# Reshaping a minibinder against ribonuclease HII

The target is ribonuclease HII from Petrotogaceae, an enzyme that cleaves RNA in RNA–DNA hybrids. The sequence shown may be one domain of it.

Target sequence: MDIEYLKKYGKIIGVDEAGRGPLAGPVVAAAIEVENENQLKILEEISNDSKKLSEKKREEIYEILIKNFNYSIEIATPEEIDIYNIFSATTLAIERNLKKYNLSNAYVIIDGKNFKLSIENYECIVKGDAKSKTIGAASILAKVYRDRLMVELDKQYPEYNMKKHKGYPTKEHIKLIEENGIKEFHRITFNPIKRMIIEKNVSINKKEFSTMRLMRIGVL

Starting binder, a helical protein of 94 residues: SGEFNEEALRKLTAEILLELLEEILRFLKVLSEYSAPPLQEQAAILHRDAKTAFKVFKEKYKKGEVTEEQFRKGKEIYERVMRVYREYQERLAQ

A model of the two together, with the target as the first chain:
Amino acid sequence: MDIEYLKKYGKIIGVDEAGRGPLAGPVVAAAIEVENENQLKILEEISNDSKKLSEKKREEIYEILIKNFNYSIEIATPEEIDIYNIFSATTLAIERNLKKYNLSNAYVIIDGKNFKLSIENYECIVKGDAKSKTIGAASILAKVYRDRLMVELDKQYPEYNMKKHKGYPTKEHIKLIEENGIKEFHRITFNPIKRMIIEKNVSINKKEFSTMRLMRIGVL
Amino acid sequence: SGEFNEEALRKLTAEILLELLEEILRFLKVLSEYSAPPLQEQAAILHRDAKTAFKVFKEKYKKGEVTEEQFRKGKEIYERVMRVYREYQERLAQ
């Protein structure tokens, strides 16, 4: 798949995101450019392991990718997710990446479906990270970058243990929200957080949240 | 749920409306830069109009001179923005 796009268009840009499901933190979108067959061979070599990738292996691949490829990583914040919704915020993160590239001789391939982008030459590929080594590389970039952001958040707010659950709706994360309250890095339009706020079962300092976020859930 | 809270809109103070208008400017700039036509153009026009209204409202607020007319204009800008936002959401759902 990638080799035919590369020959037809001259270069390809693979795109994927990480972090649509968590209750906290940003959604991250990554893009990576492949402009020749040698770069595609590098991607094939680093992904020849059929085993489940460990966190350490993903970190090693990440370092190879950022040293050898023209890449981009952009986010949409919890505020943007709450105001635009998760799909629109993900689209925004993708668009932020694409603005960094000259697309005149490029074809953009994006993991997923139904993204409506401002550019002309693109395709959404369902399970694209399994079908395209270029999309698979973007997936690693997004995942590792987001995991690192969540580790940094954990240093600032250790009481939420973000380094372990990465913001996902685990029993531990939900319990820690109940014990410590809701913070600006939480996605307050996501259940169960929205329900907790409406039912007044959790501490929240409304001064930490923009007016538009509070209006989205009916709280000022 | 992306619905707007009309009760909250009725309870707005000058301080809250000023903060809301400032937030609106940030999000209109994002839409004008990153959305597709024709929404991109709609957002750019509204960003210009909202920026002008925000500057006037902010000046009046600093002087303690916010009038009923200023509140009405500010709320109208908010409502126009929310229509553009709903159109953006509907376009992405197609």

The site spans the target stretch from Ile83 to Lys99, a loop from Lys116 to Ser118, and the C-terminal region from Ser210 to Leu220. It mixes hydrophobic side chains with polar and charged ones.

All structures and changes in binding here are computed, not measured. Replacements are always in the binder, and each mutant is built on and compared with the running best, initially the starting design.

## Val30→Tyr and Tyr85→Glu

Q: Would you rate Val30→Tyr with Tyr85→Glu as positive, negative or null for affinity?

A: Strongly negative, by prediction. In the starting design, Val30 in helix 2 touches target Leu92, while Tyr85 in helix 4 lies against target Ile83 and Tyr84 and hydrogen-bonds to Arg216 and the Ile83 backbone. The mutant cannot be placed reliably. Crowding at position 30 or the new charge at 85 could be responsible.

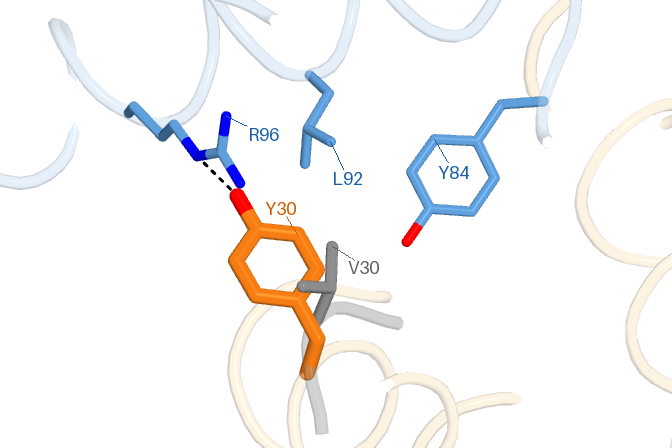
Val30→Tyr, with the old side chain gray, the new one orange, and target Tyr84, Leu92 and Arg96 blue. Dashes in these pictures mark polar contacts in a single prediction; only those that persist from model to model count as bonds in the text.

## Glu23→Leu and Leu92→Trp

Q: Does Glu23→Leu with Leu92→Trp favour binding or disfavour it?

A: It is predicted to disfavour it heavily. Binder Glu23, in helix 2, hydrogen-bonds to the backbone of target Thr211 and Met212, which a leucine side chain cannot do. Binder Leu92 rests on target Phe87 and Ser88, where tryptophan may be too large. No dependable complex emerges to separate these explanations.

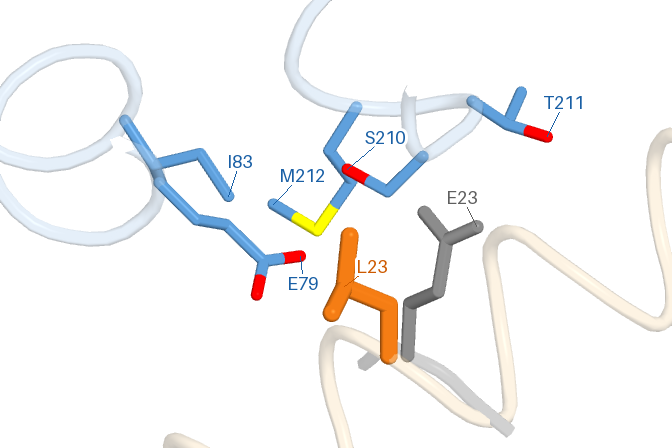
Glu23→Leu, laid onto the earlier pose, near target Ser210, Thr211 and Met212.

## Asn5→Tyr, Glu23→Gln, Arg26→His and Leu92→Gln

Q: Before Asn5→Tyr, Glu23→Gln, Arg26→His and Leu92→Gln go on an order sheet, do they hurt binding?

A: Yes, predicted binding suffers. The mutant gives up the charge of binder Glu23 and the arginine that pairs with target Glu79. It also alters the residues touching target Gly218, Phe87 and Ser88. Its placement is uncertain, and no single replacement can be blamed.

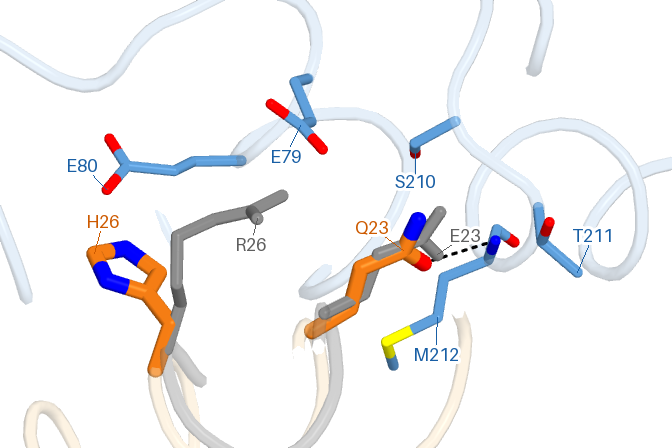
Glu23→Gln and Arg26→His near target Glu79, Thr211 and Met212.

## Val30→Asn and Tyr85→Arg

Q: Is Val30→Asn with Tyr85→Arg positive, negative or null for affinity?

A: Negative, the prediction says. Side chains that met target Leu92, Ile83 and Tyr84 become polar or charged, and no convincing bound arrangement remains. Lost hydrophobic packing, against the target or within the binder, is a plausible cause.

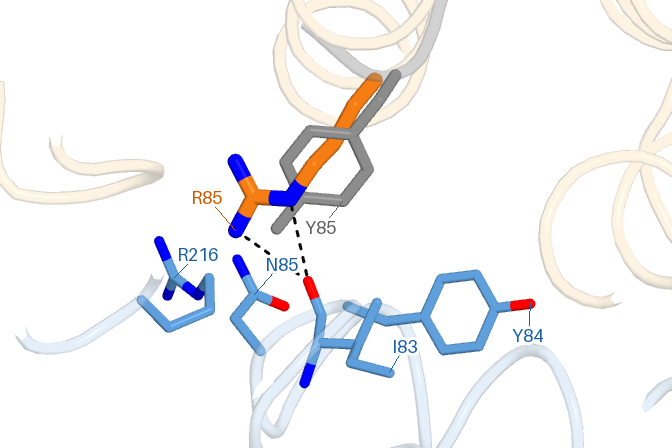
Tyr85→Arg near target Ile83, Tyr84, Asn85 and Arg216.

## Ala8→Gly, Arg26→Lys, Tyr34→Trp and Tyr85→Asn

Q: Do Ala8→Gly, Arg26→Lys, Tyr34→Trp and Tyr85→Asn favour binding or disfavour it?

A: They greatly disfavour it in the model. Binder Tyr34 reaches from a loop across target Leu92, Glu95, Arg96 and Lys99, and binder Ala8 touches target Leu220. Lysine preserves the charge at 26, but tryptophan may fit poorly, glycine may loosen helix 1, and asparagine removes hydrophobic bulk. The new contacts are too uncertain to read.

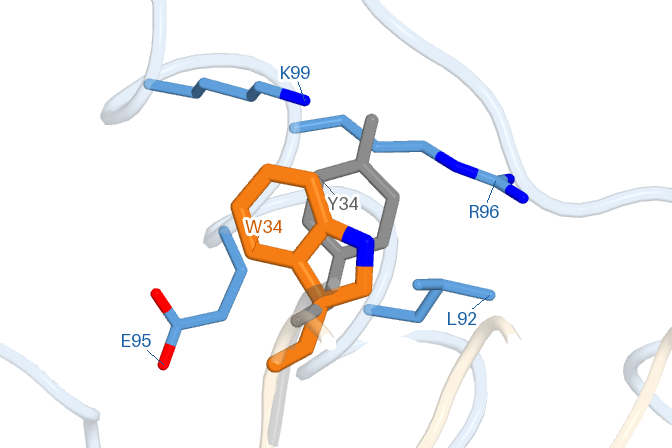
Tyr34→Trp near target Leu92, Glu95, Arg96 and Lys99.

## Tyr88→Trp

Q: Before ordering Tyr88→Trp, should we expect it to hurt binding?

A: No, it is predicted to help a great deal, and this mutant becomes the running best. Both rings sit in helix 4 against target Tyr84 and Ser88. Elsewhere, binder Leu92 gains target Lys116, binder Phe27 loses target Ile83 and Met212, and binder Tyr85 stops packing against Ile83. The broader indole may cover its patch better, though the contacts alone do not explain so large a gain.

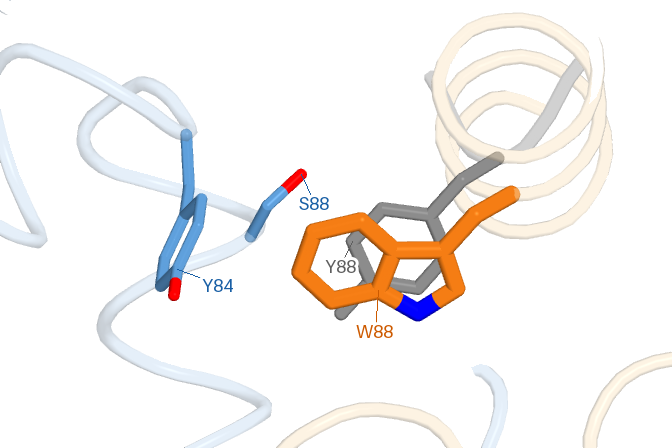
Tyr88→Trp beside target Tyr84 and Ser88.

## Tyr34→Val and Ala50→Met

Q: How would you rate Tyr34→Val with Ala50→Met: positive, negative or null?

A: Very negative for computed affinity. Valine keeps target Leu92 and Glu95 but no longer reaches Arg96 or Lys99, whose long side chains offer a ring a surface to lie on. Position 50, in helix 3, has no lasting target contact either way. Lost reach is the visible explanation, although methionine could also disturb the fold.

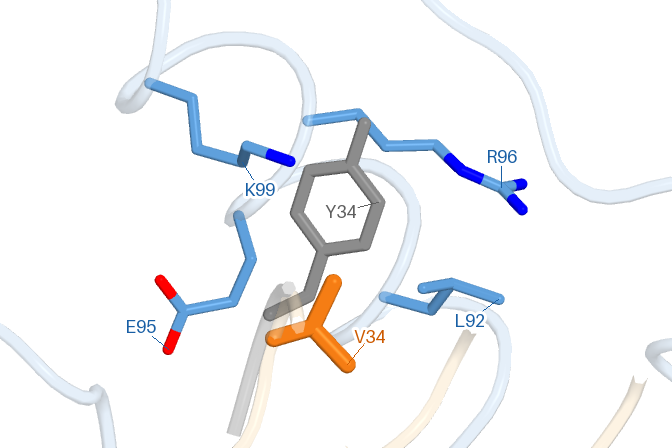
Tyr34→Val near target Leu92, Glu95, Arg96 and Lys99.

## Phe27→Val

Q: Does Phe27→Val favour binding or disfavour it?

A: Neither, it seems from the prediction, so the running best stands. In helix 2, valine retains phenylalanine's contact with target Tyr84 and adds Met212. A small hydrophobic side chain appears sufficient here.

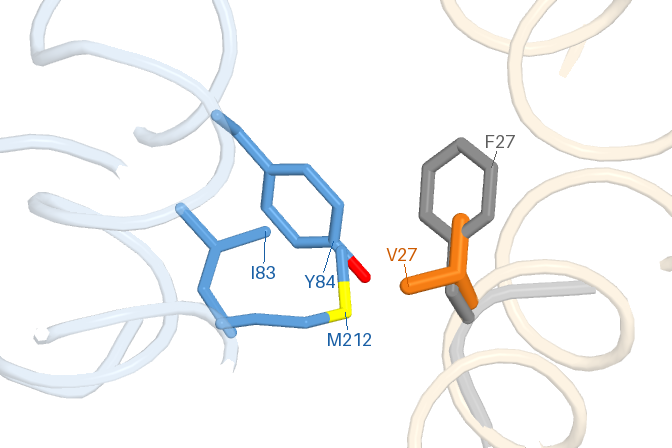
Phe27→Val near target Ile83, Tyr84 and Met212.

## Glu23→Asp

Q: Before Glu23→Asp goes on the order sheet, does it hurt binding?

A: Yes, modelled binding weakens. Aspartate still hydrogen-bonds to the backbone of target Thr211 and Met212 and rests against Met212, but loses the packing with Ser210 and Thr211. Since the charge is unchanged, glutamate's extra methylene probably supplies a useful fit.

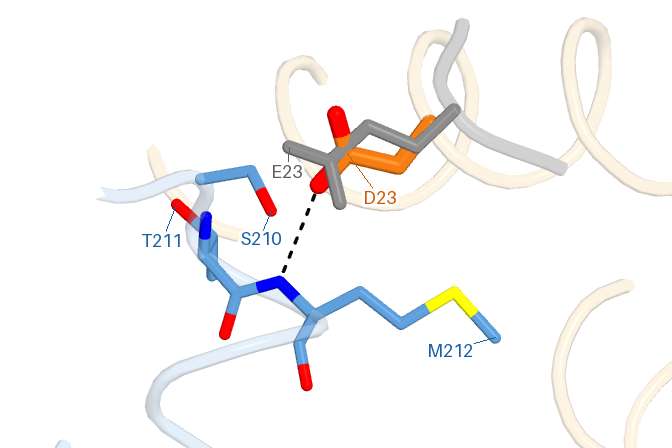
Glu23→Asp beside target Ser210, Thr211 and Met212.

## Thr13→Pro, Glu19→Asn, Arg26→Pro and Phe27→Val

Q: Are Thr13→Pro, Glu19→Asn, Arg26→Pro and Phe27→Val together positive, negative or null for affinity?

A: Positive, as computed, and all four enter the running best. Pro26 gives up the salt bridge to target Glu79 and only grazes Tyr84. Asn19 keeps a hydrogen bond to target Thr211, Val27 again adds target Met212, and binder Phe4 gains target Met215 and Arg216. Loop position 13 still makes no stable contact. The prolines might reshape or stiffen the backbone, but the credit belongs to the group.

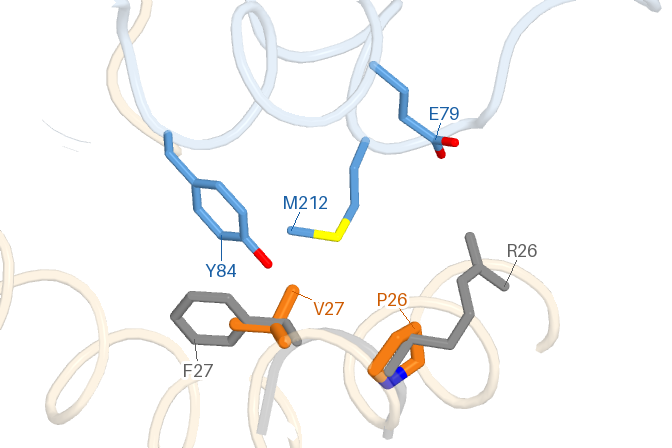
Phe27→Val and Arg26→Pro near target Glu79, Tyr84 and Met212.

## Tyr85→Trp, Trp88→Tyr, Gln89→Leu and Leu92→Ala

Q: Do Tyr85→Trp, Trp88→Tyr, Gln89→Leu and Leu92→Ala favour binding or disfavour it?

A: They are expected to disfavour it sharply. In helix 4, Tyr85 and Gln89 lose the groups that hydrogen-bond to the target backbone at Ile83 and Tyr84. Alanine shortens a side chain touching target Ser88, Thr91 and Lys116, and the helpful Trp88 is undone. With no trustworthy complex, their shares remain unknown.

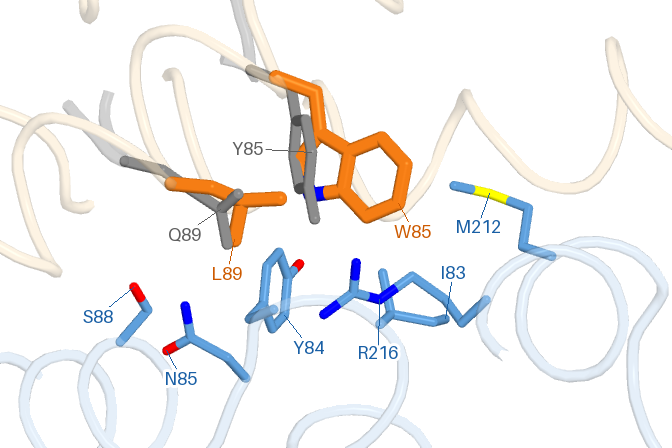
Tyr85→Trp and Gln89→Leu near target Ile83, Tyr84, Asn85 and Ser88.

## Val27→Phe, Val30→Lys, Ser32→Ala and Gln89→Leu

Q: Before anyone orders Val27→Phe, Val30→Lys, Ser32→Ala and Gln89→Leu, do they hurt binding?

A: Yes, predicted binding suffers badly, and the binder finds no clear position. Swapping phenylalanine and valine at 27 made little difference earlier, and Ser32 has no regular target partner. Suspicion falls on lysine's charge beside target Leu92 and on losing glutamine's bond to the backbone of target Tyr84.

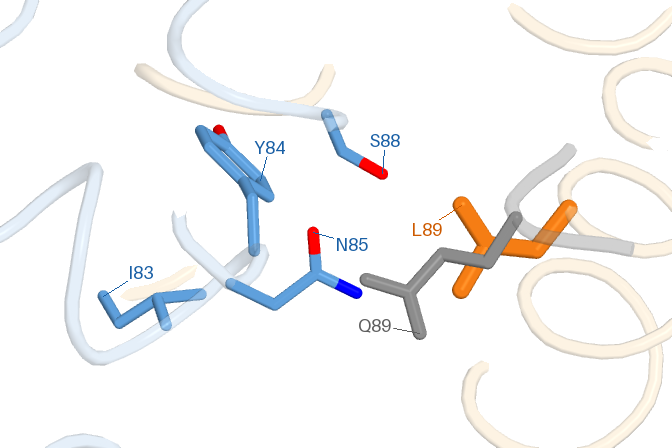
Gln89→Leu, laid onto the earlier pose, near target Tyr84, Asn85 and Ser88.

## Ile24→Leu and Tyr85→Ile

Q: Would you call Ile24→Leu with Tyr85→Ile positive, negative or null for affinity?

A: Positive in the model, and both join the running best. Leu24 in helix 2 settles against target Met212, which isoleucine only brushed. Ile85 gives up tyrosine's contacts with target Ile83 and Tyr84, so those are dispensable here.

The binder also shifts. Its Leu12 reaches target Leu220, its Glu23 gains a hydrogen bond to target Thr211 as its Asn19 loses one, its Val27 trades target Met212 for Ile83, and its Phe4 leaves target Arg216. Better overall seating may explain the gain, but neither replacement is tested alone.

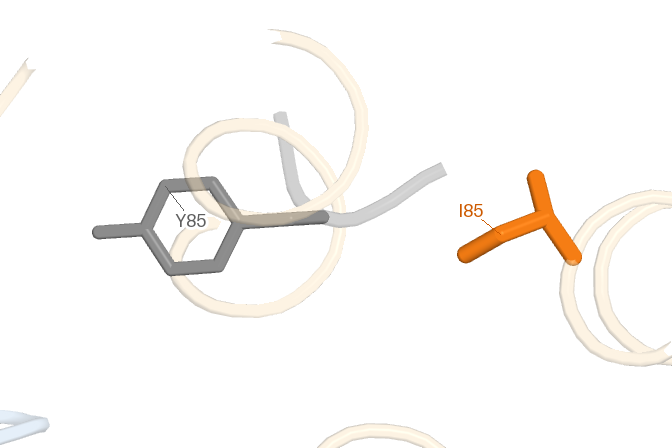
Tyr85→Ile, with the old binder laid onto the new pose and no target residue close enough to draw.

## Ala8→Gln and Arg91→Tyr

Q: Does Ala8→Gln with Arg91→Tyr favour binding or disfavour it?

A: Neither, by prediction, and the pair is not kept. Tyr91 in helix 4 gains target Lys116, while position 8 has no steady partner. As the binder shifts, its N-terminus picks up target Arg216, Gly218 and Val219, but its Leu12, Glu23 and Val27 lose packing with target Leu220, Met212 and Ile83, respectively. Gains and losses may cancel.

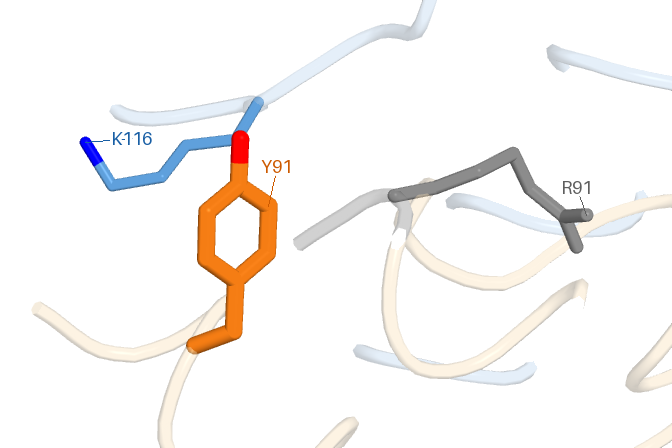
Arg91→Tyr near target Lys116, with the old binder laid onto the new pose.

## Gly2→Gln, Leu24→Phe, Leu31→Lys and Gln42→Phe

Q: Before Gly2→Gln, Leu24→Phe, Leu31→Lys and Gln42→Phe are ordered, do they hurt binding?

A: Yes, computed binding suffers severely. Positions 2 and 24 keep their partners. Lys31 retains target Tyr84 and adds Leu92, but brings a positive charge near target Arg96. Phe42, in helix 3, trades target Ser88 for Ile83 and loses the hydrogen bond to the Tyr84 backbone. Binder Glu33 also loses its salt bridge to target Lys99, and binder Leu39 leaves target Ser88 and Thr91. Repulsion and lost polar bonds are likely contributors.

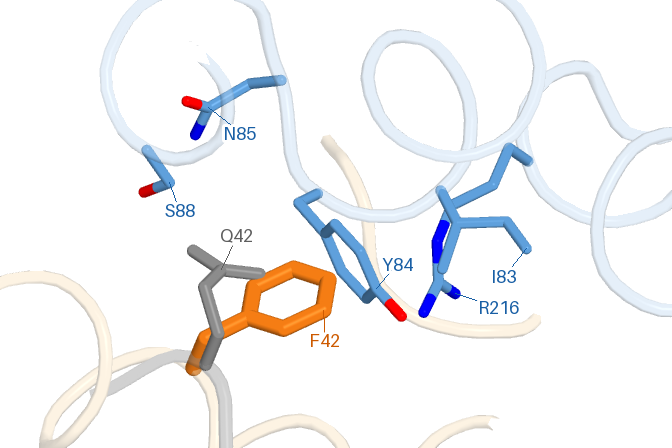
Gln42→Phe near target Ile83, Tyr84, Asn85 and Ser88.

## Leu39→Ser

Q: Is Leu39→Ser positive, negative or null for affinity?

A: Markedly negative, according to the prediction. This helix 3 leucine spans target Ser88, Thr91 and Leu92. Small, polar serine probably cannot fill that space, and this replacement alone leaves the complex without a reliable arrangement.

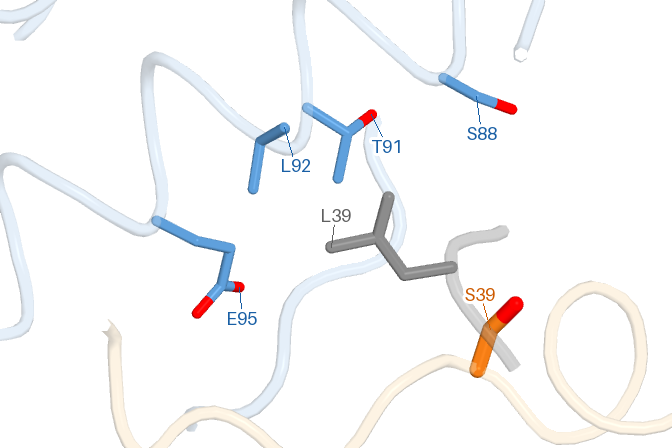
Leu39→Ser, laid onto the earlier pose, near target Ser88, Thr91, Leu92 and Glu95.

## Ala8→Gln

Q: Does Ala8→Gln alone favour binding or disfavour it?

A: Neither, the model suggests, so alanine stays. Neither side chain at this helix 1 position holds a target contact. Binder Pro38 loses touch with target Thr91, apparently at little cost.

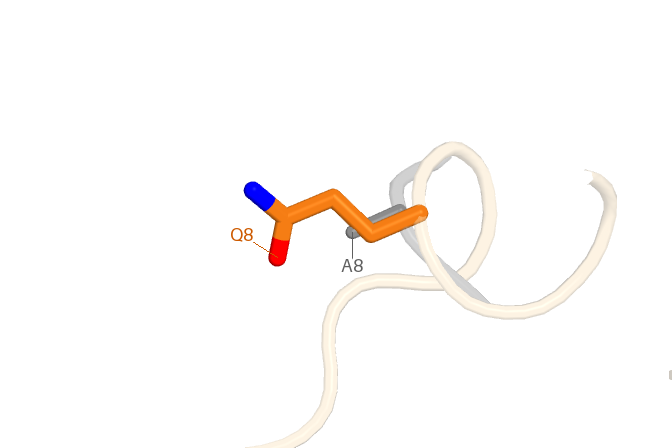
Ala8→Gln, with no target residue near enough to draw.

## What this target wants from a binder

The overall best carries Thr13→Pro, Glu19→Asn, Ile24→Leu, Arg26→Pro, Phe27→Val, Tyr85→Ile and Tyr88→Trp. It is predicted to bind far better than the starting design, through a confidently modelled interface.

Final sequence: SGEFNEEALRKLPAEILLNLLEELLPVLKVLSEYSAPPLQEQAAILHRDAKTAFKVFKEKYKKGEVTEEQFRKGKEIYERVMRVIREWQERLAQ

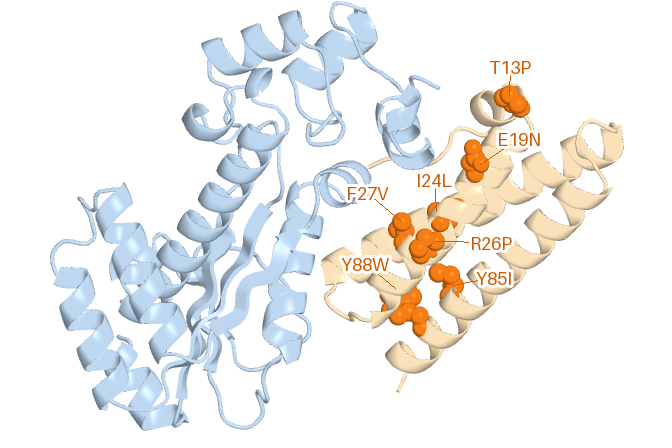
The final complex, with the target pale blue, the binder pale orange, and side chains that differ from the start as orange spheres.

The predictions favour an aliphatic face on binder helices 2 and 3. Leu20 and Leu24 meet target Met212, Val27 and Leu31 meet target Tyr84, and Val30 and Leu39 meet target Leu92. Of these, Leu39 has the clearest individual support.

Around that face, they favour a full-length glutamate at binder position 23, bonding to the backbone of target Thr211 and Met212. Tyrosine at 34 and a hydrogen-bonding glutamine at 42 also appear useful, though that evidence comes from combined replacements. Binder Glu33 and Asp49 form salt bridges with target Lys99 and Arg216, but neither is varied. Tryptophan at binder position 88 gives a large predicted gain, even though helix 4 makes no steady target contact in the final model.

The predictions argue against shortening binder positions 23, 34 or 39 and, more tentatively, against polar or charged replacements at 30 and 85 or a positive charge at 31, near target Arg96. They tolerate losing the salt bridge to target Glu79, as well as the rings at binder positions 27 and 85 when smaller hydrophobic side chains take their place.